# A nanobody against a UrcA family protein

Target, a UrcA family protein from Pseudomonadota: MRFSFVLALSSALLLQACAPAYENGHLSRFINRERETRDACLRAQARQQDDRASAADTVGRAAAASCNAQNDRLIQAMSTADPSGEAEITEAIRKDATMQATRYVLHQRAYPESSSVPYPQ

Starting nanobody: DVQLVESGGGVVQPGGSLRLSCVASGYTFSGQPNGWYRQAPGKEREKVAHISSGGRTDYADSAKGRFTISRDESKNTVYLQMNSLRPEDTAAYYCRAFDKNRLVLYWGQGTLVTVSS

Modelled complex:
Amino acid sequence: MRFSFVLALSSALLLQACAPAYENGHLSRFINRERETRDACLRAQARQQDDRASAADTVGRAAAASCNAQNDRLIQAMSTADPSGEAEITEAIRKDATMQATRYVLHQRAYPESSSVPYPQ
Amino acid sequence: DVQLVESGGGVVQPGGSLRLSCVASGYTFSGQPNGWYRQAPGKEREKVAHISSGGRTDYADSAKGRFTISRDESKNTVYLQMNSLRPEDTAAYYCRAFDKNRLVLYWGQGTLVTVSS
């Protein structure tokens, strides 16, 4: 909710509605949509590329590399919200992509019967 | 909830000084980059100063030599020391944080700085 409002109740809902500049990055619909799309790619590529013999981090790095387009869109979305932090945003998101892909490889090796069902975090 | 609360704004004469503070809560403050932005009436929000996770600083041309960003991690606080203030520095000043572990951007509510004779 993004507007402040002046109701007889004078509730916090009006304050929240008027605060686009107060909106947290993780609550932004655009950034969250790109994050979800990138994560879906990582899960799919980790599943598709895992030979069950290579080191999990080797497979995770390869899977992340196959999702560069999705990762770059997430970087762009966050860098539009904060152009001055672009280098640190880029570094953090690229590191996270490899770590998440590796985590998906480890998860599907541990739970092969449920690998098509998201692992609860 | 994560909160960034700015303070230290006010009315000052040209040539005066103000120190803005931004107190952070609800996330791991240590080792995170921070920045100060401002928005004057009728203008777009612009960067004023940035401090990286490693402590390197960067300033907009309009702020270089007059403003200093700093951080006290023991107090979860980011500062903007503003010296030699000019009427064109009049704006709402906003604190911004990037939590690189969660990949989330946070903004404060703003503090008003008015520079007038």

The site combines helical target residues, including Arg35, Met78 and a stretch from Glu88 to Asp96, with loops around Asn24 and Asp82. The nanobody meets it through CDR3, with contributions from CDR1, CDR2 and the framework. Numbering is sequential along each chain, not an antibody scheme.

All structures and effects here are computed, and none has been checked by experiment. Each step makes substitutions in the current lead, initially the starting nanobody, and is compared with it.

## CDR3 and CDR2

Step 1. Binder Leu103 lies against target Ala92, Ile93 and Asp96, its backbone hydrogen-bonded to Arg35. What does Leu103→Pro do?

Prediction: Affinity is higher, and this becomes the current lead. Proline keeps those contacts, while the pose shifts and binder Val104 and Leu105 leave target Gly25. The ring may help by stiffening CDR3.

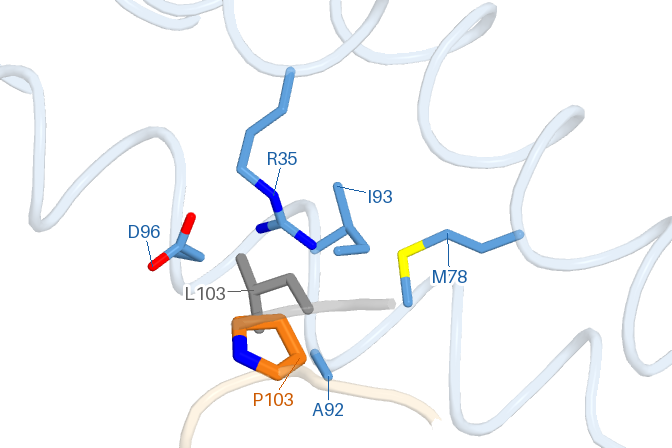
Leu103→Pro beside target Arg35, Ala92, Ile93 and Asp96, with the old side chain gray, the new one orange and target residues blue. Dashes in these pictures mark polar contacts in a single prediction; a bond that most other predictions lack is treated as absent in the text.

Step 2. Binder Asp58 only grazes target Ser84, as Val104 does Met78. What follows from Asp58→Gly with Val104→Pro?

Prediction: Affinity is far lower, with no reliable pose. Consecutive prolines might distort CDR3, but either substitution could be responsible.

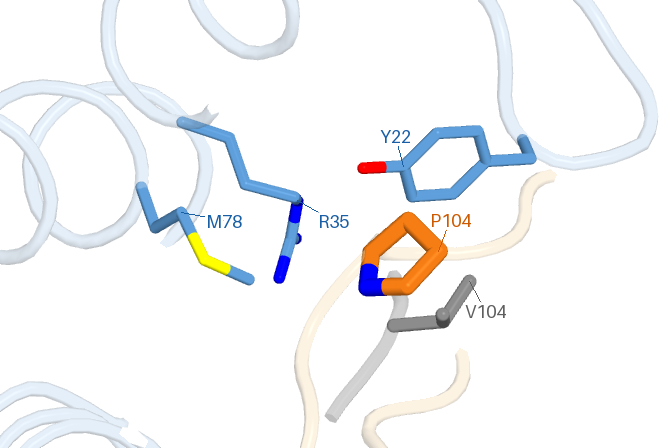
Val104→Pro, laid onto the earlier pose, near target Arg35 and Met78.

Step 3. Binder Ser52 hardly reaches target Glu88, and Leu105 rests on Met78. How do Ser52→Tyr and Leu105→Phe fare?

Prediction: The pair gives higher affinity and is carried forward. In a shifted pose, Tyr52 meets target Ser84 and Glu88 and hydrogen-bonds to the Ser84 backbone. Phe105 spreads over target Ile31, Met78, Ala81, Asp82 and Ile89. Either ring may help by covering more surface.

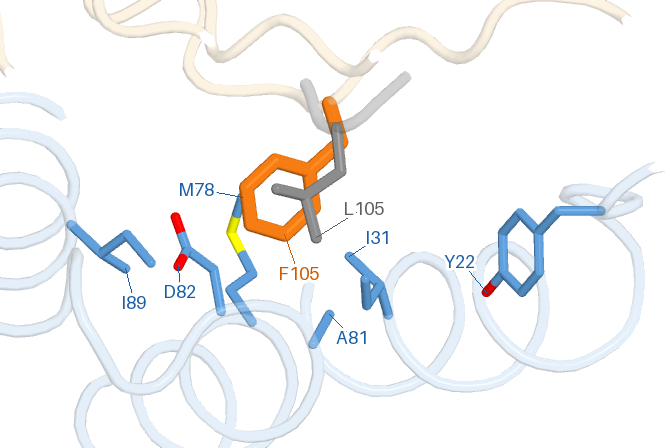
Leu105→Phe among target Ile31, Met78, Ala81, Asp82 and Ile89.

Step 4. Binder Tyr52, Pro103 and Phe105 sit as just described, and Arg96 forms a salt bridge with target Asp82. What about Tyr52→Asp, Arg96→Lys, Pro103→Leu and Phe105→Leu together?

Prediction: Affinity is far higher, and all four enter the current lead. Lys96 keeps the bridge, Leu103 keeps proline's contacts, and Leu105 touches target Met78 and Asp82 and bonds backbone to backbone with Gly25. Binder Tyr37 gains contacts with target Pro83 and the Ser84 backbone, and binder Lys100 pairs with target Glu88. These may outweigh placing Asp52 near the like-charged Glu88, but no single substitution can be credited.

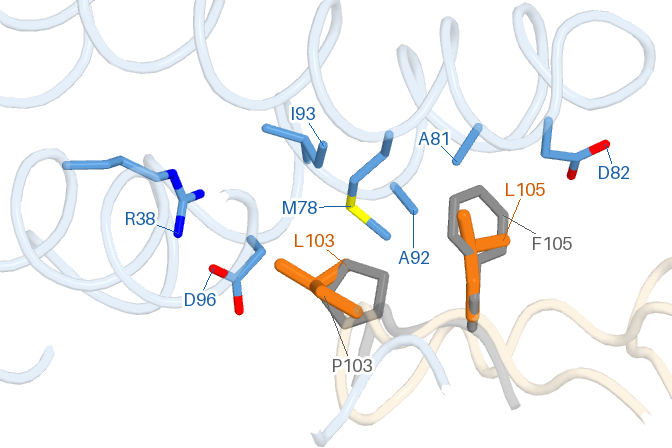
Phe105→Leu and Pro103→Leu with target Met78, Asp82, Ala92 and Ile93.

## The end of CDR3 and binder Ser53

Step 5. Binder Leu105 has those contacts with target Gly25, Met78 and Asp82. Does Leu105→Ile matter?

Prediction: Affinity is essentially unchanged, so leucine stays. Isoleucine loses the Gly25 bond but still touches Met78 and Asp82, suggesting that this packing matters more.

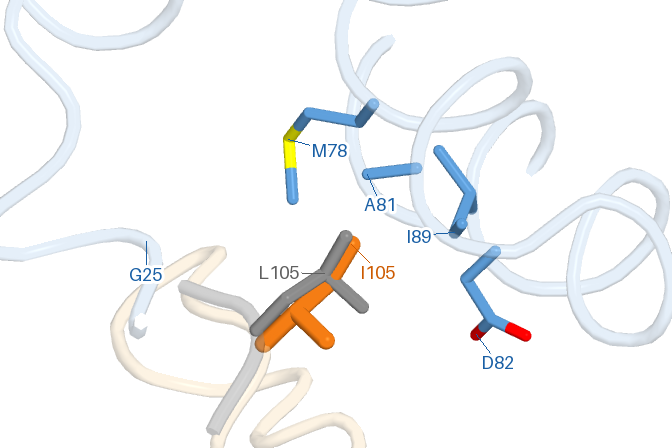
Leu105→Ile near target Gly25, Met78 and Asp82.

Step 6. Binder Ser53 hydrogen-bonds to target Glu88 through side chain and backbone, while Tyr106 leans on His26. What comes of Ser53→Arg with Tyr106→His?

Prediction: Far lower affinity results, and no pose is trustworthy. Arginine complements glutamate in charge but may be too long for serine's close fit; the histidine could also be at fault.

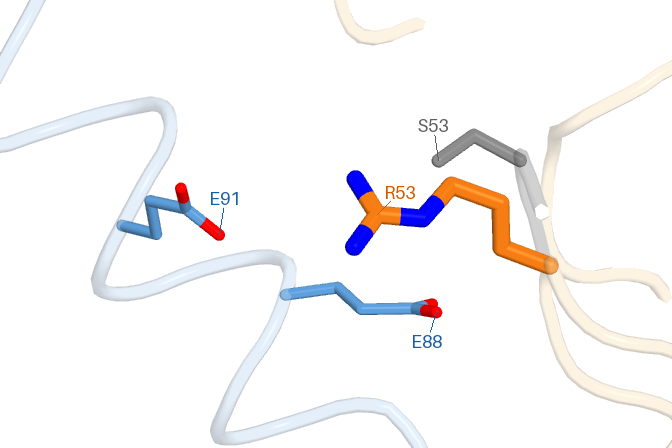
Ser53→Arg beside target Glu88 and Glu91.

Step 7. Binder Val104 and Tyr106 both lie against target His26. What happens with Val104→Thr and Tyr106→Gln?

Prediction: The complex has no dependable pose, and affinity is far lower. Both substitutions reduce nonpolar surface, a possible cause, though their effects cannot be separated.

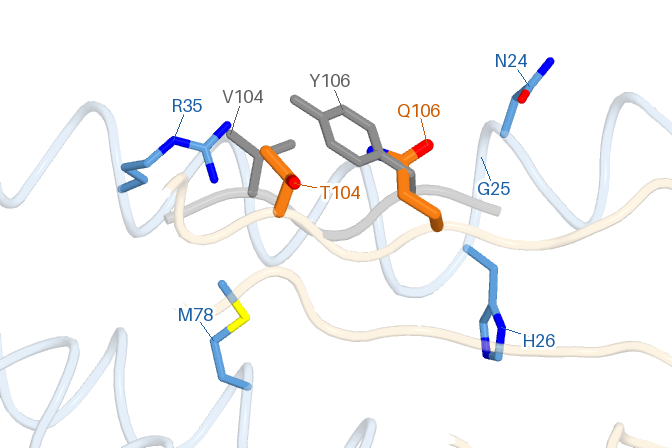
Val104→Thr and Tyr106→Gln near target Asn24, Gly25 and His26.

## Binder position 103 and the target's helices

Step 8. Binder Leu103 again touches target Arg35, Ala92, Ile93 and Asp96. What does Leu103→Pro do in this background?

Prediction: Affinity is higher, and proline joins the current lead. Its contacts match leucine's. Binder Trp107 gains a backbone hydrogen bond to target Asn24, while binder Lys100 eases off target Ala92. As before, proline may hold the loop in a suitable shape.

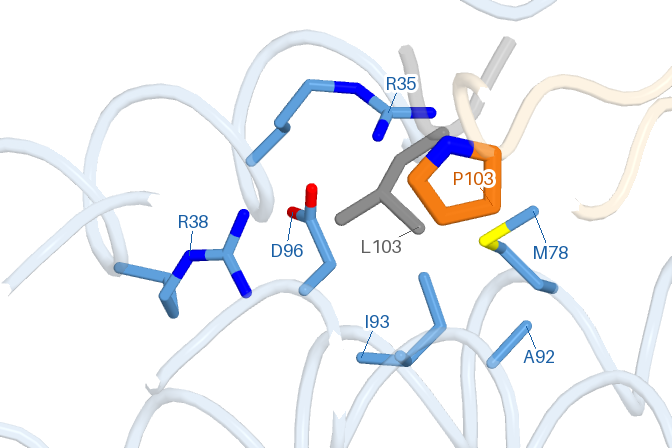
Leu103→Pro with target Arg35, Ala92, Ile93 and Asp96.

Step 9. Binder Pro103 now occupies that spot against the target's helices. What is the effect of Pro103→Tyr?

Prediction: Affinity comes out far lower, without a credible pose. The aromatic ring is probably too bulky here.

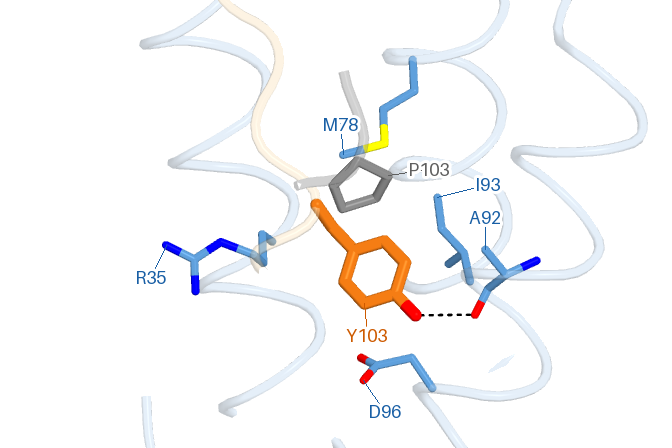
Pro103→Tyr near target Arg35, Ala92, Ile93 and Asp96.

Step 10. Binder Pro103 touches the acidic target Asp96 as well as Ala92 and Ile93. How does Pro103→Lys compare?

Prediction: It gives far lower affinity and no settled pose. Lysine could pair with Asp96, but its charge may be unwelcome beside nonpolar residues and target Arg35.

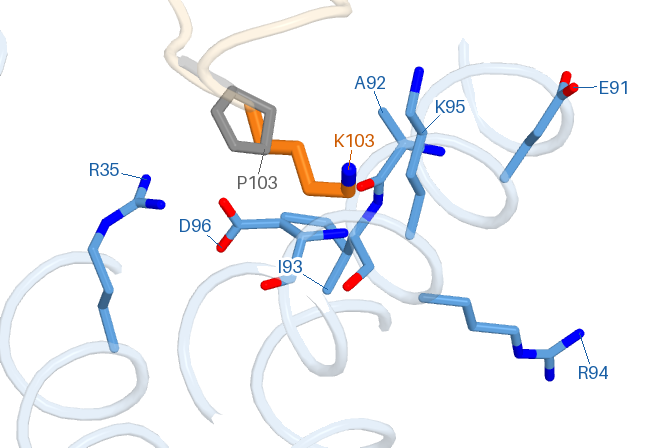
Pro103→Lys, laid onto the earlier pose, near target Arg35, Ile93 and Asp96.

## Around target Met78 and Asp82

Step 11. In the current lead, binder Leu105 sits against target Met78, Asp82 and Ile89. What does Leu105→Tyr bring?

Prediction: Affinity is far lower. Tyrosine keeps Met78 and reaches target Asn24, Gly25, Ile31 and Ala81, but leaves Asp82 and Ile89. Binder Tyr37 still touches target Ser84, yet loses its bond to that backbone and its packing against Asp82 and Pro83. Since phenylalanine was accommodated in an earlier background, the hydroxyl may be the difficulty.

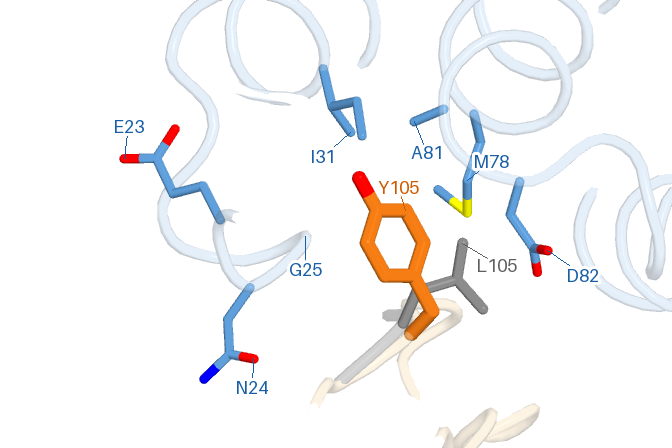
Leu105→Tyr, with the old binder laid onto the new pose, near target Gly25, Ile31 and Met78.

Step 12. Binder Lys96 pairs with target Asp82, and Tyr106 just brushes Asn24. What follows from Lys96→Pro with Tyr106→Asp?

Prediction: No convincing pose emerges, and affinity is far lower. Proline cannot form the salt bridge and may disturb the base of CDR3, though the aspartate may contribute.

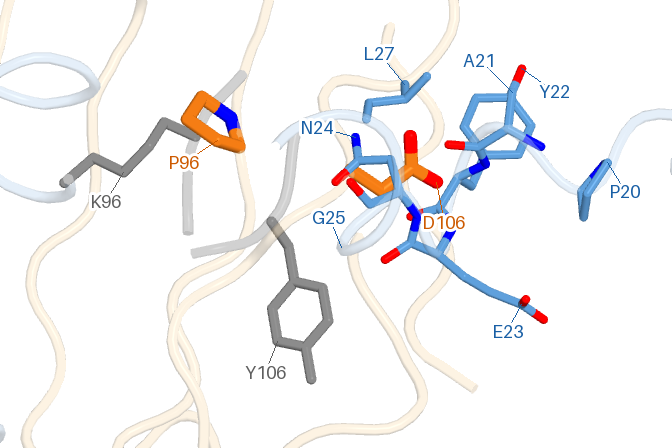
Tyr106→Asp and Lys96→Pro, laid onto the earlier pose, with target Tyr22, Glu23 and Asn24.

Step 13. With binder Lys96 bridging to target Asp82, what does Lys96→Arg alone do?

Prediction: Affinity is far lower, although the bridge survives. The pose shifts: binder Tyr37 loses target Pro83 and its bond to the Ser84 backbone, and binder Trp107 loses its bond to target Asn24. The broader arginine apparently seats the nanobody differently, which suggests that lysine contributed in step 4.

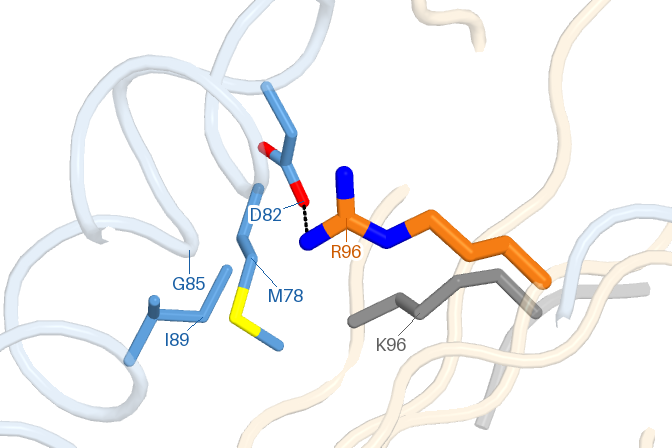
Lys96→Arg beside target Met78, Asp82 and Ile89.

Step 14. Binder Phe98 nestles against target Met78, Ile89 and Ala92. How does Phe98→Tyr fare?

Prediction: This substitution leaves affinity far lower and the pose uncertain. The added hydroxyl probably lacks room or a bonding partner in this nonpolar patch.

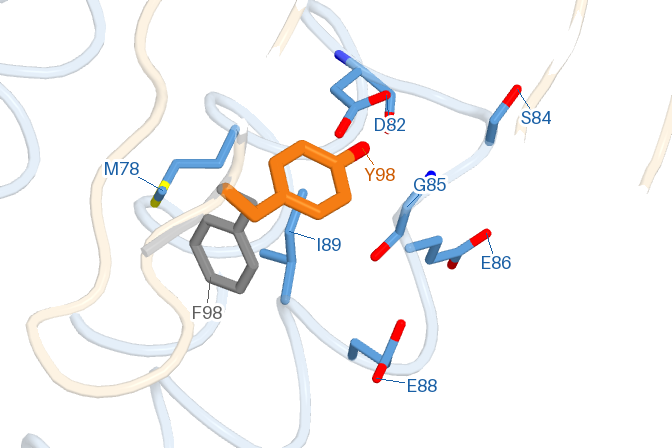
Phe98→Tyr, laid onto the earlier pose, near target Met78, Asp82 and Ile89.

## From target Glu88 across to Asn24

Step 15. Binder Ser53 hydrogen-bonds to target Glu88, and Pro103 contacts Arg35, Ala92, Ile93 and Asp96. What about Ser53→Ala with Pro103→Asp?

Prediction: Affinity is far lower, and the binder cannot be placed reliably. Alanine lacks the bonding hydroxyl, and aspartate would bring a like charge toward target Asp96; either might be enough.

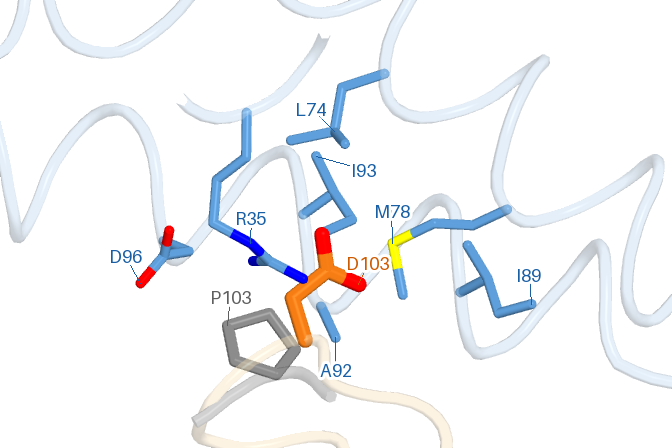
Pro103→Asp, laid onto the earlier pose, near target Arg35, Ile93 and Asp96.

Step 16. Binder Lys100 forms a salt bridge with target Glu88. What does Lys100→His change?

Prediction: The variant has far lower affinity. Histidine only skims target Ala92, and binder Trp107 stops packing against target Asn24. Shorter and mostly neutral, histidine makes no bridge, which is the likely cost.

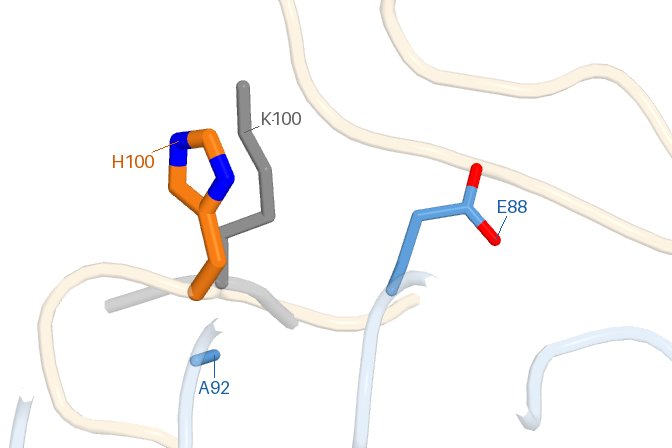
Lys100→His beside target Glu88 and Ala92.

Step 17. Binder Lys100 pairs with target Glu88, while Leu105 touches Met78, Asp82 and Ile89. What comes of Lys100→Gln with Leu105→Ile?

Prediction: Together they give far lower affinity. Gln100 scarcely touches target Glu88 and Ala92. Ile105 bonds to the target's Gly25 backbone but packs only against Met78, and binder Tyr37 loses contacts with target residues 82 to 84. Steps 5 and 16 make the missing charge the likelier cause, without proving it.

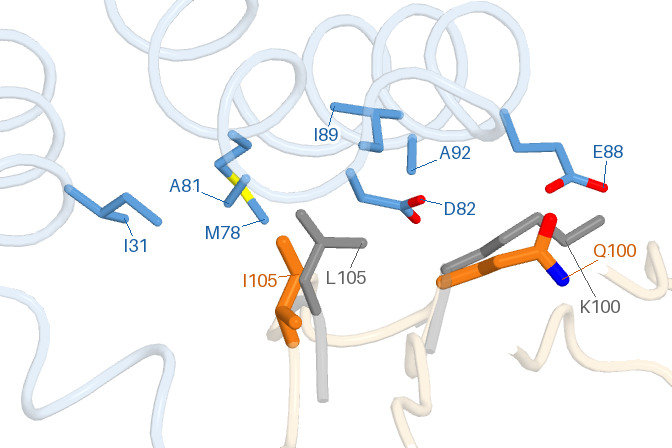
Leu105→Ile and Lys100→Gln with target Met78, Asp82, Glu88 and Ala92.

Step 18. Binder Tyr106 makes only glancing contact with target Asn24. What is the effect of Tyr106→Arg?

Prediction: Affinity is lower. Arginine finds no lasting partner, and neighboring Trp107 loses both its bond and its packing with target Asn24. Tyrosine may therefore help by positioning that neighbor.

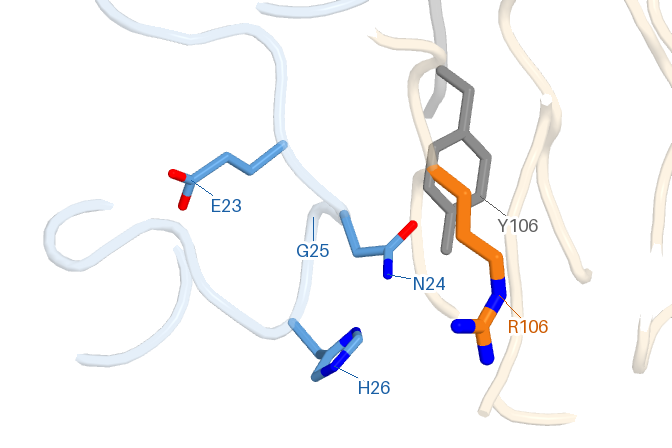
Tyr106→Arg near target Glu23, Asn24 and His26.

Step 19. Binder Pro103 holds its place against target Arg35, Ala92, Ile93 and Asp96. How does Pro103→Ile compare?

Prediction: Affinity is far lower. Isoleucine keeps those contacts and adds target Met78, but binder Trp107 lets go of target Asn24. The local contacts do not explain the drop; branching near the backbone, which leucine lacks, may reshape the loop.

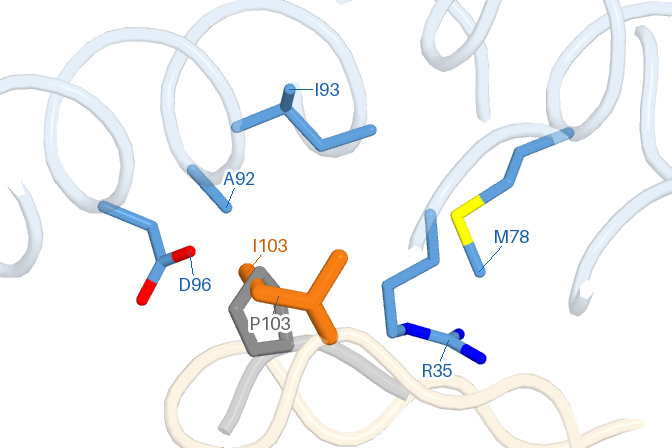
Pro103→Ile among target Arg35, Met78, Ala92, Ile93 and Asp96.

## The interface as a whole

The best design is the one from step 8: DVQLVESGGGVVQPGGSLRLSCVASGYTFSGQPNGWYRQAPGKEREKVAHIDSGGRTDYADSAKGRFTISRDESKNTVYLQMNSLRPEDTAAYYCKAFDKNRPVLYWGQGTLVTVSS

It differs from the start by Ser52→Asp, Arg96→Lys and Leu103→Pro. Its predicted affinity is far higher, and its interface is modelled with confidence.

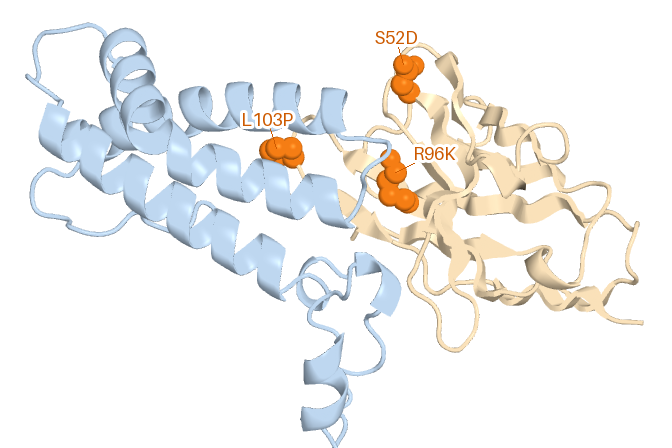
The final complex, target pale blue and binder pale orange, with side chains that differ from the start as orange spheres.

The predictions favor a binder that answers the target's acidic residues with lysines: Lys96 for Asp82 and Lys100 for Glu88. Charge alone seems insufficient, since arginine at 96 keeps the bridge yet fares far worse. Binder Ser53 also bonds to target Glu88, although it was only replaced alongside other residues, and the value of Asp52 was never isolated.

Against the nonpolar patch of target Met78, Ile89 and Ala92, they favor Phe98, with Leu105 alongside; isoleucine at 105 was neutral in one background. Proline is preferred at 103, ahead of leucine. Designs do better when binder Tyr37 stays against target residues 82 to 84 and Trp107 against Asn24, the latter perhaps supported by Tyr106.

They disfavor tyrosine at 98 or 105, aromatic, charged or beta-branched side chains at 103, and loss of the positive charge at 100. Extra local contacts are no gain when the rest of the interface slips.